Side-chain swaps in a minibinder against thioredoxin

The target was a thioredoxin from Chloroflexota: MTNANDNAPIAVTDNTFQEEVIDYSADTPVLVDFWAEWCGPCRMVAPILDKLAAEYGGKVRIAKVNVDENPGLAQYFQIMSIPTLMAIKERTIVYNQPGALPEPALRELITKLIELEIPKQEEPDTTNN

The starting design was a 63-residue minibinder: PSLFPLGLVENYSPEQKKYARRIDRLANQGKVKEAYRVVRKNERKFGPRPELYNFVFMLMLMQ

Co-folded model of the target and the binder:
């Protein structure tokens, strides 16, 4: 059966972001932590994210992107400071803010992300395009 | 909290600003689902505007 580590934060790269974050978000919301080794506040957030990933039991995926190892994502999303937290649901980025959050705020963010209902996009005029 | 992100909509056309104002009002009234619906309409007409999604979510967190 599934190991306890199946819910642990995953490392995501320039090459895996589409599959592991965007595509995955069609079924399960994803919280992305943009971080780097040199970032003190990032170290404070990491253990909170580990705890919350386990606590939420797969209702949210936590993805970690090291900006030094993944300059493509850092440039594409214009990450100017770290940590930056980004939330994606149903292939839609709904939150993107720099700054570490304390545990109560991270918990509220994840709870609201899980509860969020994004209206389905109305189908375009004629699907023959 | 701010009704609009400062500076994020200053370069919007008058029509885009109408959508932004409507989104802002709906989100501040707690009508999150309706606000996102207008964000999606704006996106279809003018292309993606991630700042609008973020704004609605931020207002939701503050409530």
């Amino acid at each position: 059966m599934t190991n306890a580590n199946d819910n642990a934060p995953i490392a995501v790269t320039d090459n895996t972001f589409q599959e592991e974050v965007i595509d995955y978000s069609a079924d399960t919301p994803v919280l992305v932590d943009f971080w780097a080794e040199w970032c003190g506040p990032c170290r404070m957030v990491a253990p909170i994210l580990d705890k919350l990933a386990a606590e939420y039991g797969g209702k949210v995926r936590i993805a970690k992107v090291n900006v030094d190892e993944n300059p493509g994502l850092a440039q594409y999303f214009q990450i100017m400071s770290i940590p930056t937290l980004m939330a994606i649901k149903e292939r839609t980025i709904v939150y993107n803010q720099p700054g570490a959050l304390p545990e109560p705020a991270l918990r509220e963010l994840i709870t609201k992300l899980i509860e969020l209902e994004i209206p389905k996009q109305e189908e375009p005029d004629t699907t023959n395009n | 909290p701010s009704l609009f992100p400062l500076g994020l909509v200053e370069n919007y056309s008058p029509e885009q600003k109408k959508y932004a104002r409507r989104i802002d009002r709906l989100a501040n009234q707690g009508k999150v689902k309706e606000a996102y619906r207008v964000v999606r309409k704006n996106e279809r007409k003018f292309g993606p505007r991630p700042e609008l999604y973020n704004f609605v979510f931020m207002l939701m967190l503050m409530q």

All structures and effects described here were predicted by computation and evaluated at the binding interface, not measured.

Trial 1. The swap Y36M, in helix 2 of the binder, was predicted to strengthen binding. Tyr36 had rested against the target's Leu116 and Pro119, whereas Met36 kept only Leu116. Elsewhere, binder Arg40 gained a hydrogen bond to target Thr92 and binder Met60 reached Glu115, while the binder's Asn54 and Met58 lost their links to the Asn96 backbone and Gln97, respectively. A flexible nonpolar side chain may have fitted beside Leu116 more easily than a rigid ring. This variant became the current lead.

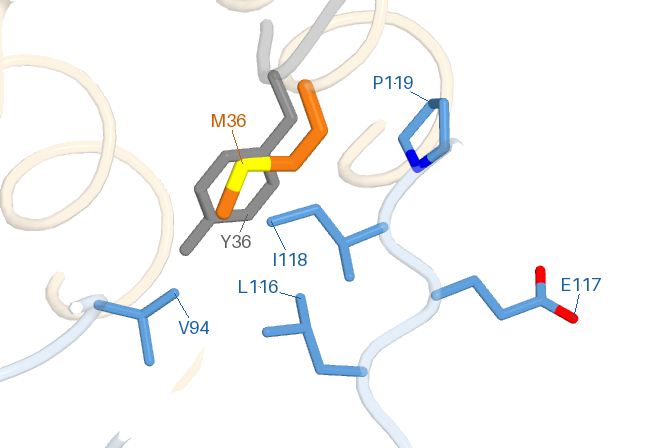
Y36M near target Leu116, Ile118 and Pro119, with the old side chain in gray, the new one in orange and target residues in blue. These views use one predicted model apiece and draw its polar contacts as dashes; a bond that most other predictions lack is treated as absent in the text.

Trial 2. With P50E, N54T and L59M together in helix 3, predicted affinity was higher. Pro50 had made no lasting contact, but Glu50 lay against the target's Ile93 and hydrogen-bonded to Asn96. Thr54 settled on target Val94 and Tyr95, which Asn54 had only grazed. Neither leucine nor methionine at binder position 59 engaged the target, and the bond from binder Arg40 to Thr92 was lost. Closer contact with the target strand may have accounted for the gain, although no single swap could be credited. All three were carried forward.

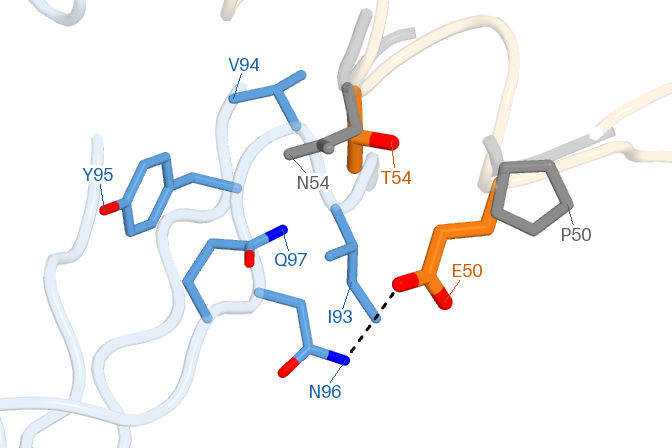
N54T and P50E beside target residues Ile93 to Gln97.

Trial 3. Combining Y53I, M58K and M60Q in helix 3 was expected to hurt badly. The variant could not be placed on the target with confidence. In the current lead, Tyr53 had touched the target's Thr92, Met58 had touched Tyr95, and Met60 had lain against Lys112, Glu115 and Leu116. Removing a ring and making both methionines polar probably eroded the binder's hydrophobic face, but the individual effects were not separated.

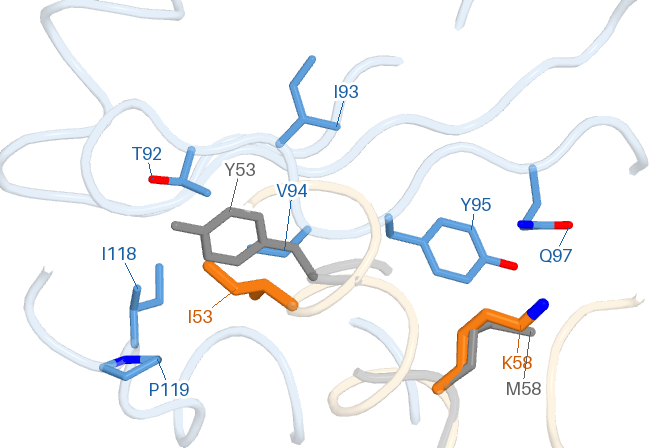
Y53I and M58K with nearby target residues, including Thr92, Val94, Tyr95 and Ile118.

Trial 4. E50P, which restored the original proline, and T54E were together predicted to strengthen binding. Binder position 50 gave up its contacts with Ile93 and Asn96, and Glu54 kept Val94 but not Tyr95. The gains appeared in the binder's helix 2, where Met36 reached target Ile118 and Arg40 hydrogen-bonded to the Glu90 backbone. Binder Lys33 traded its salt bridge with Glu117 for simple packing. Since the swapped residues themselves lost contacts, the benefit may have come from a change in how the binder sat. The current lead now carried Met36, Pro50, Glu54 and Met59.

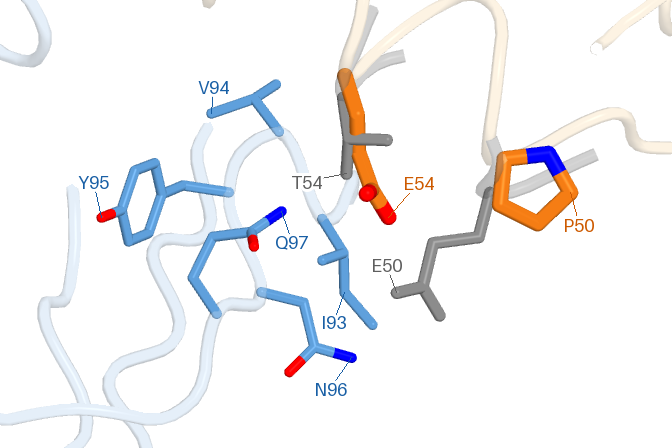
T54E and E50P alongside the target segment from Ile93 to Gln97.

Trial 5. When N11G was paired with E54T, predicted affinity was much lower. Binder position 11, in a loop, had no stable target contact as either residue. Thr54 only brushed the stretch from Val94 to Gln97, where Glu54 had sat against Val94. Binder Met36 shifted from Ile118 to Pro119, and Arg40 lost both its bond to the Glu90 backbone and its packing against Pro119. A restored salt bridge from binder Lys33 to Glu117 and a contact from Tyr53 to Val94 apparently did not compensate. Neither swap was kept.

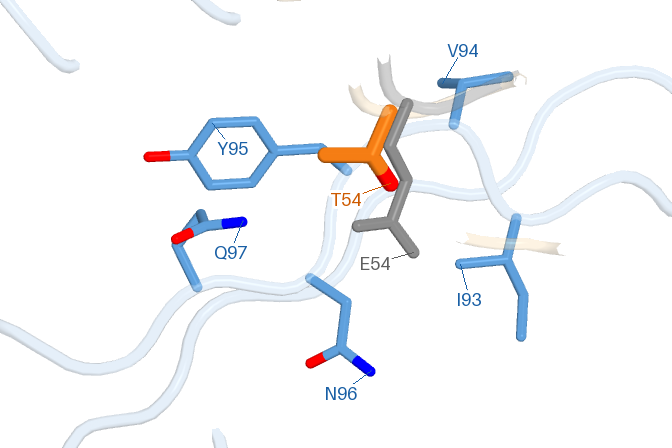
E54T next to target Ile93, Val94, Tyr95, Asn96 and Gln97.

Trial 6. K41R, in helix 2, left predicted affinity about the same. Lys41 had hydrogen-bonded to the backbone of the target's Asn128, and Arg41 bonded to Asn129 instead. Both side chains are long, positively charged donors, so they plausibly served equally well at the target's polar tail. The current lead retained lysine.

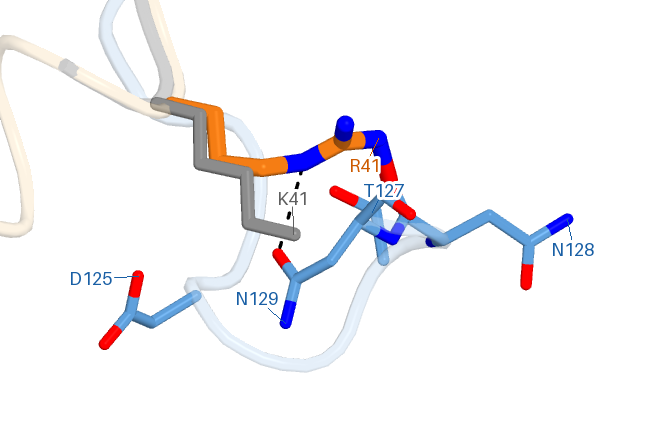
K41R near target Asp125, Thr127, Asn128 and Asn129.

Trial 7. The combination of N42F, P50E and E54T was predicted to weaken binding. Binder position 42, in helix 2, stayed clear of the target before and after. Glu50 again met Ile93 and hydrogen-bonded to Asn96, while Thr54 made only glancing contact in place of the packing of Glu54 on Val94. The binder's Lys33 regained its salt bridge, and Tyr53 and Met58 picked up Val94 and Gln97. However, Met36 left Ile118 and Arg40 released the Glu90 backbone. The swaps at 50 and 54 undid trial 4, which may explain the decline without any role for Phe42.

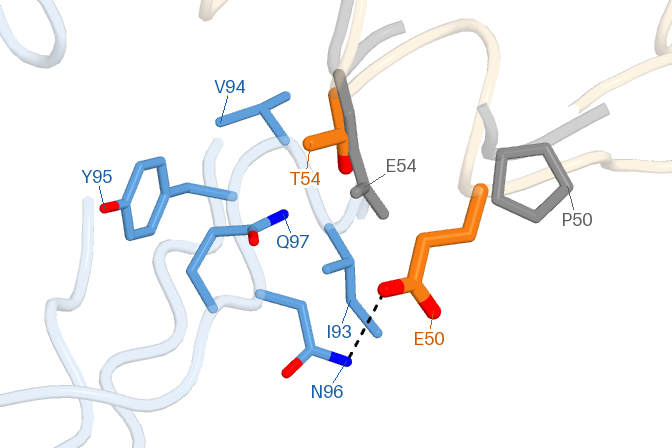
E54T and P50E with target residues Ile93 through Gln97.

Trial 8. F57E with M60K was expected to hurt severely, and no reliable bound arrangement emerged. Phe57, in helix 3, had been the center of the binder's interface, touching Val94 and Tyr95 on the target strand, Leu109, Lys112 and Leu113 on the adjacent helix, and Leu116 just beyond it. Glutamate would bring a charge into this largely hydrophobic pocket, and Lys60 would bring a like charge close to target Lys112. Either could have contributed.

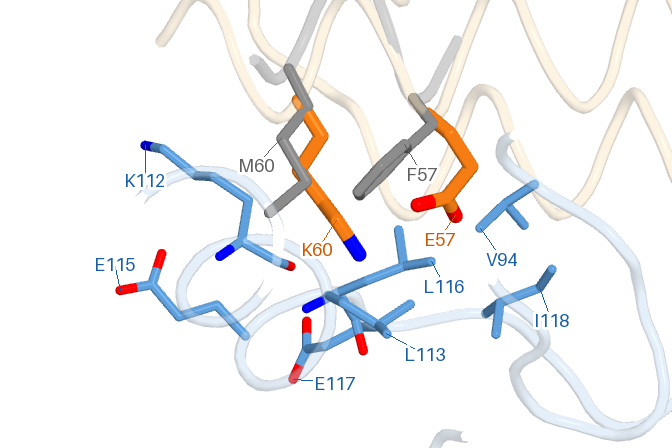
F57E and M60K overlaid on the earlier design's pose, near target Val94, Lys112, Leu113, Glu115 and Leu116.

Trial 9. For R37K together with P50E, predicted affinity was lower. Lys37, in the binder's helix 2, leaned on target Pro119 just as Arg37 had, and Glu50 added a contact with Ile93. Binder Glu54 gained Tyr95 and a hydrogen bond to the Asn96 backbone, and Lys33 formed its salt bridge with Glu117. Against this, binder Arg40 and Tyr53 both lost Ile118. Packing around that hydrophobic target residue may have mattered more than the added polar links.

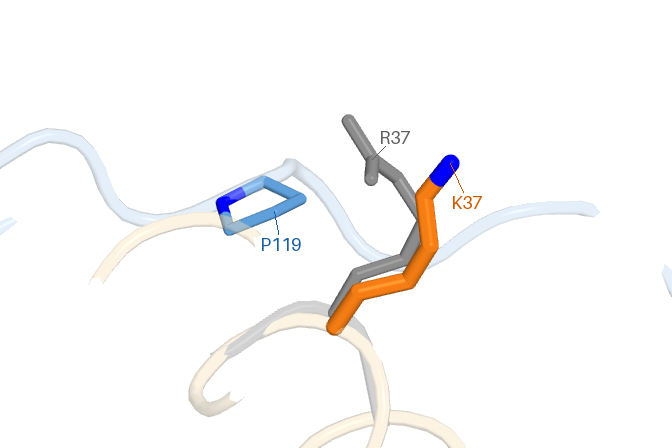
R37K beside target Pro119.

Trial 10. Making K41R and F57V at once was predicted to weaken binding sharply. The modelled complex was too uncertain for new contacts to be assigned. Because K41R alone had been neutral in trial 6, the swap at binder position 57 was the likely cause. Valine is hydrophobic but short and a poor helix former, and it probably could not span the pocket between the target's Val94 and Leu113 as Phe57 had.

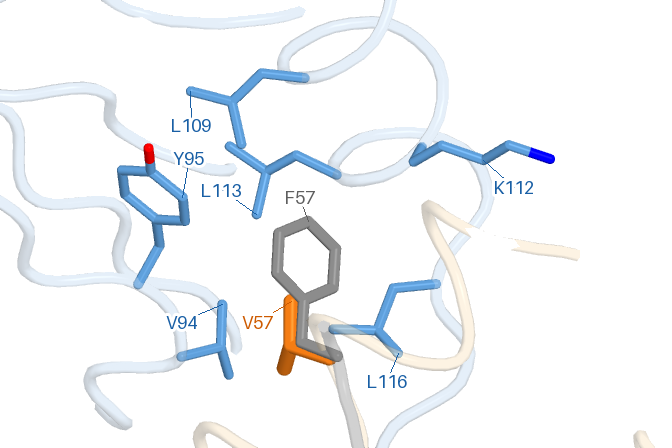
F57V overlaid on the earlier design's pose, among target Val94, Tyr95, Leu109, Lys112, Leu113 and Leu116.

Trial 11. On its own, E54T was expected to hurt considerably. Thr54 touched the target's Tyr95 instead of Val94, and the binder's Lys33, Tyr53 and Met58 gained links to Glu117, Val94 and Gln97, respectively. As in trials 5 and 7, binder Met36 lost Ile118 and Arg40 lost the Glu90 backbone; here Arg40 also left Ile118. This swap was thus enough to produce a drop like that of trial 5. Glutamate suits a helix better than branched threonine does, and it may have supported the seating that brought helix 2 against the target.

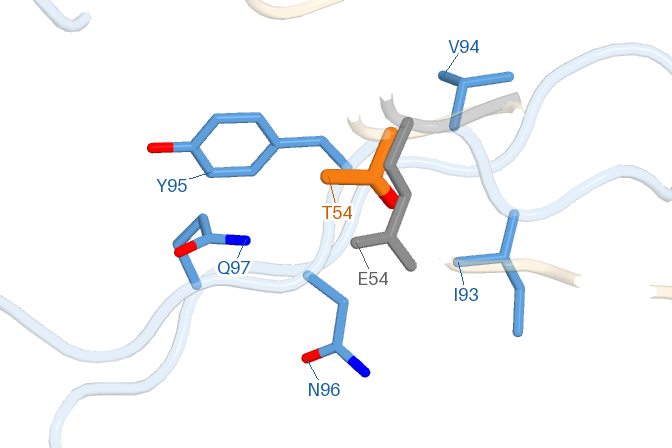
E54T facing the target stretch from Ile93 to Gln97.

Trial 12. The single swap P50E was predicted to weaken binding. Glu50 touched the target's Ile93, where Pro50 had no regular partner, and binder Lys33 regained its salt bridge with Glu117. No contact was lost, so the contacts did not explain the result. Proline may have helped by stiffening the start of helix 3, and it remained in the current lead.

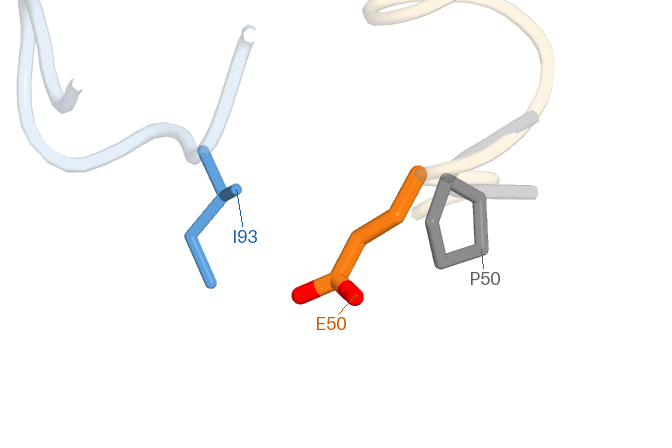
P50E next to target Ile93.

Trial 13. With Y53H, E54P and F57W, all in helix 3, predicted affinity was far lower. No dependable binding position was found. The variant altered the binder residues that had covered the target's Thr92 and Ile118 (Tyr53), Val94 (Glu54) and the central pocket (Phe57). Histidine is smaller and more polar than tyrosine, proline beyond the first turn tends to break a helix, and tryptophan may have been too bulky. Their contributions could not be distinguished.

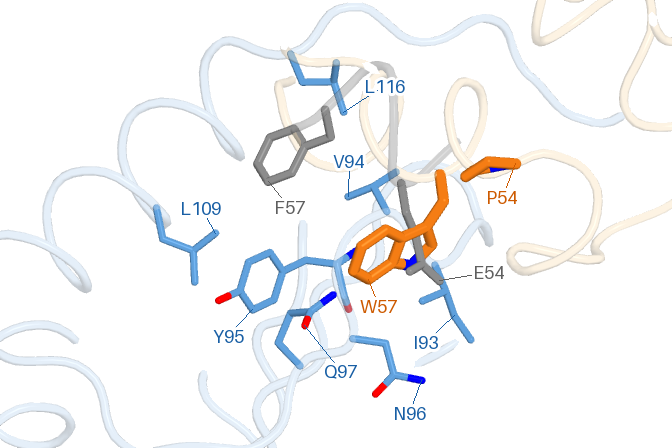
F57W and E54P overlaid on the earlier design's pose, near target Ile93 to Gln97, Leu109 and Leu116.

Trial 14. R44L, F57W and M58K were jointly expected to hurt a great deal, leaving the binder without a credible placement. Arg44, in helix 2, had formed a salt bridge with the target's Asp125, which leucine cannot do. Lys58 put a charge where Met58 had lain against target Tyr95, and Trp57 again enlarged the ring that had filled the pocket. Any of these could have been responsible.

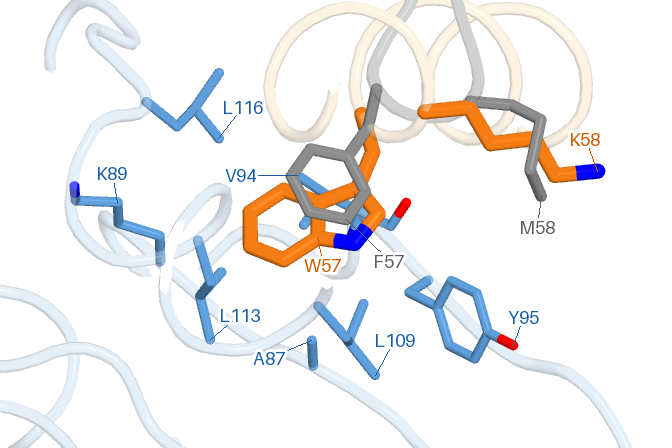
F57W and M58K overlaid on the earlier design's pose, with target residues including Val94, Tyr95, Leu109 and Leu113.

Trial 15. After L61D, near the end of helix 3, predicted affinity was lower. Leu61 had nestled against the target's Tyr95, Leu109 and Lys112, whereas Asp61 held no persistent contact. Binder Phe57 also lost Leu116. New hydrogen bonds, from binder Glu54 to Gln97 and from the Phe57 backbone to Lys112, did not offset the change. A short, charged side chain appeared unsuited to this nonpolar patch, even with a lysine nearby.

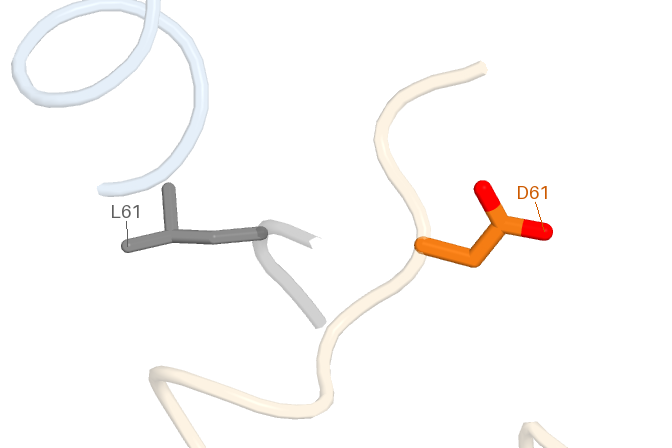
L61D, with the previous binder superimposed on the new pose.

Trial 16. The set R44K, F57W and M60K was predicted to weaken binding greatly, and the binder's position could not be resolved. Lys44 preserved the charge with which Arg44 had engaged the target's Asp125, but Lys60 replaced a methionine that had packed beside Lys112, Glu115 and Leu116. Every variant with Trp57 fared this poorly, consistent with a pocket sized for phenylalanine, although that swap was never tested alone.

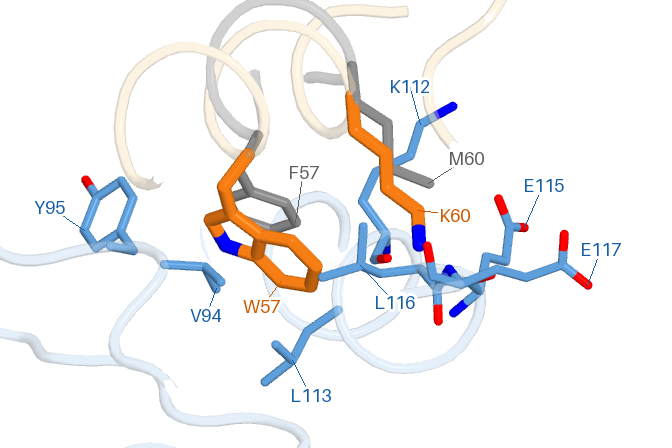
F57W and M60K overlaid on the earlier design's pose, near target Val94, Tyr95, Lys112, Leu113 and Leu116.

The best design was the one from trial 4, which differed from the start by Y36M, N54E and L59M. Its predicted affinity was far higher than that of the starting design, and its interface was modelled with confidence.

Its sequence was: PSLFPLGLVENYSPEQKKYARRIDRLANQGKVKEAMRVVRKNERKFGPRPELYEFVFMMMLMQ

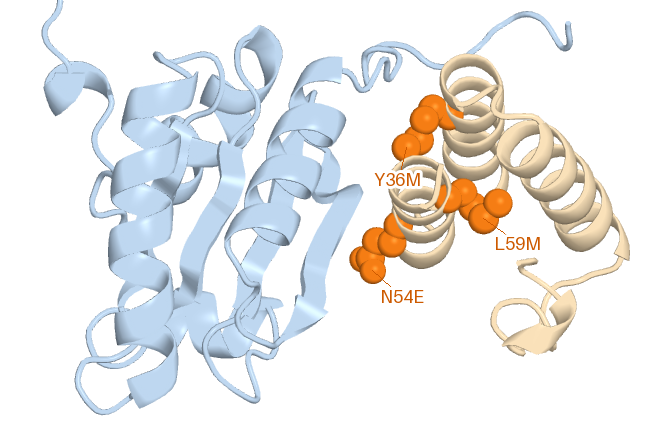
The final complex, with the target in pale blue, the binder in pale orange and side chains that differ from the start as orange spheres.

For this target, the predictions favored a hydrophobic face on the binder's helix 3. Phe57 occupied the pocket formed by the target's Val94, Tyr95, Leu109, Lys112, Leu113 and Leu116, flanked by binder Tyr53, Met58, Met60 and Leu61. Single swaps supported leucine over aspartate at binder position 61, glutamate over threonine at 54, proline over glutamate at 50 and methionine over tyrosine at 36. The evidence for positions 53, 57, 58 and 60 came only from combined swaps, and Met59 had no demonstrated role.

On helix 2, the favored design used long, basic side chains against the target's loops and tail: Arg37 at Pro119, Arg40 at Thr92, Ile118 and the backbones of Glu90 and Pro119, and Arg44 at Asp125. Lysine or arginine served at position 41. The predictions argued against putting charges in place of the hydrophobic core residues, resizing Phe57, or giving up packing on target Ile118. Extra polar contacts were a poor guide, since the salt bridge from binder Lys33 to target Glu117 repeatedly returned in variants with lower predicted affinity.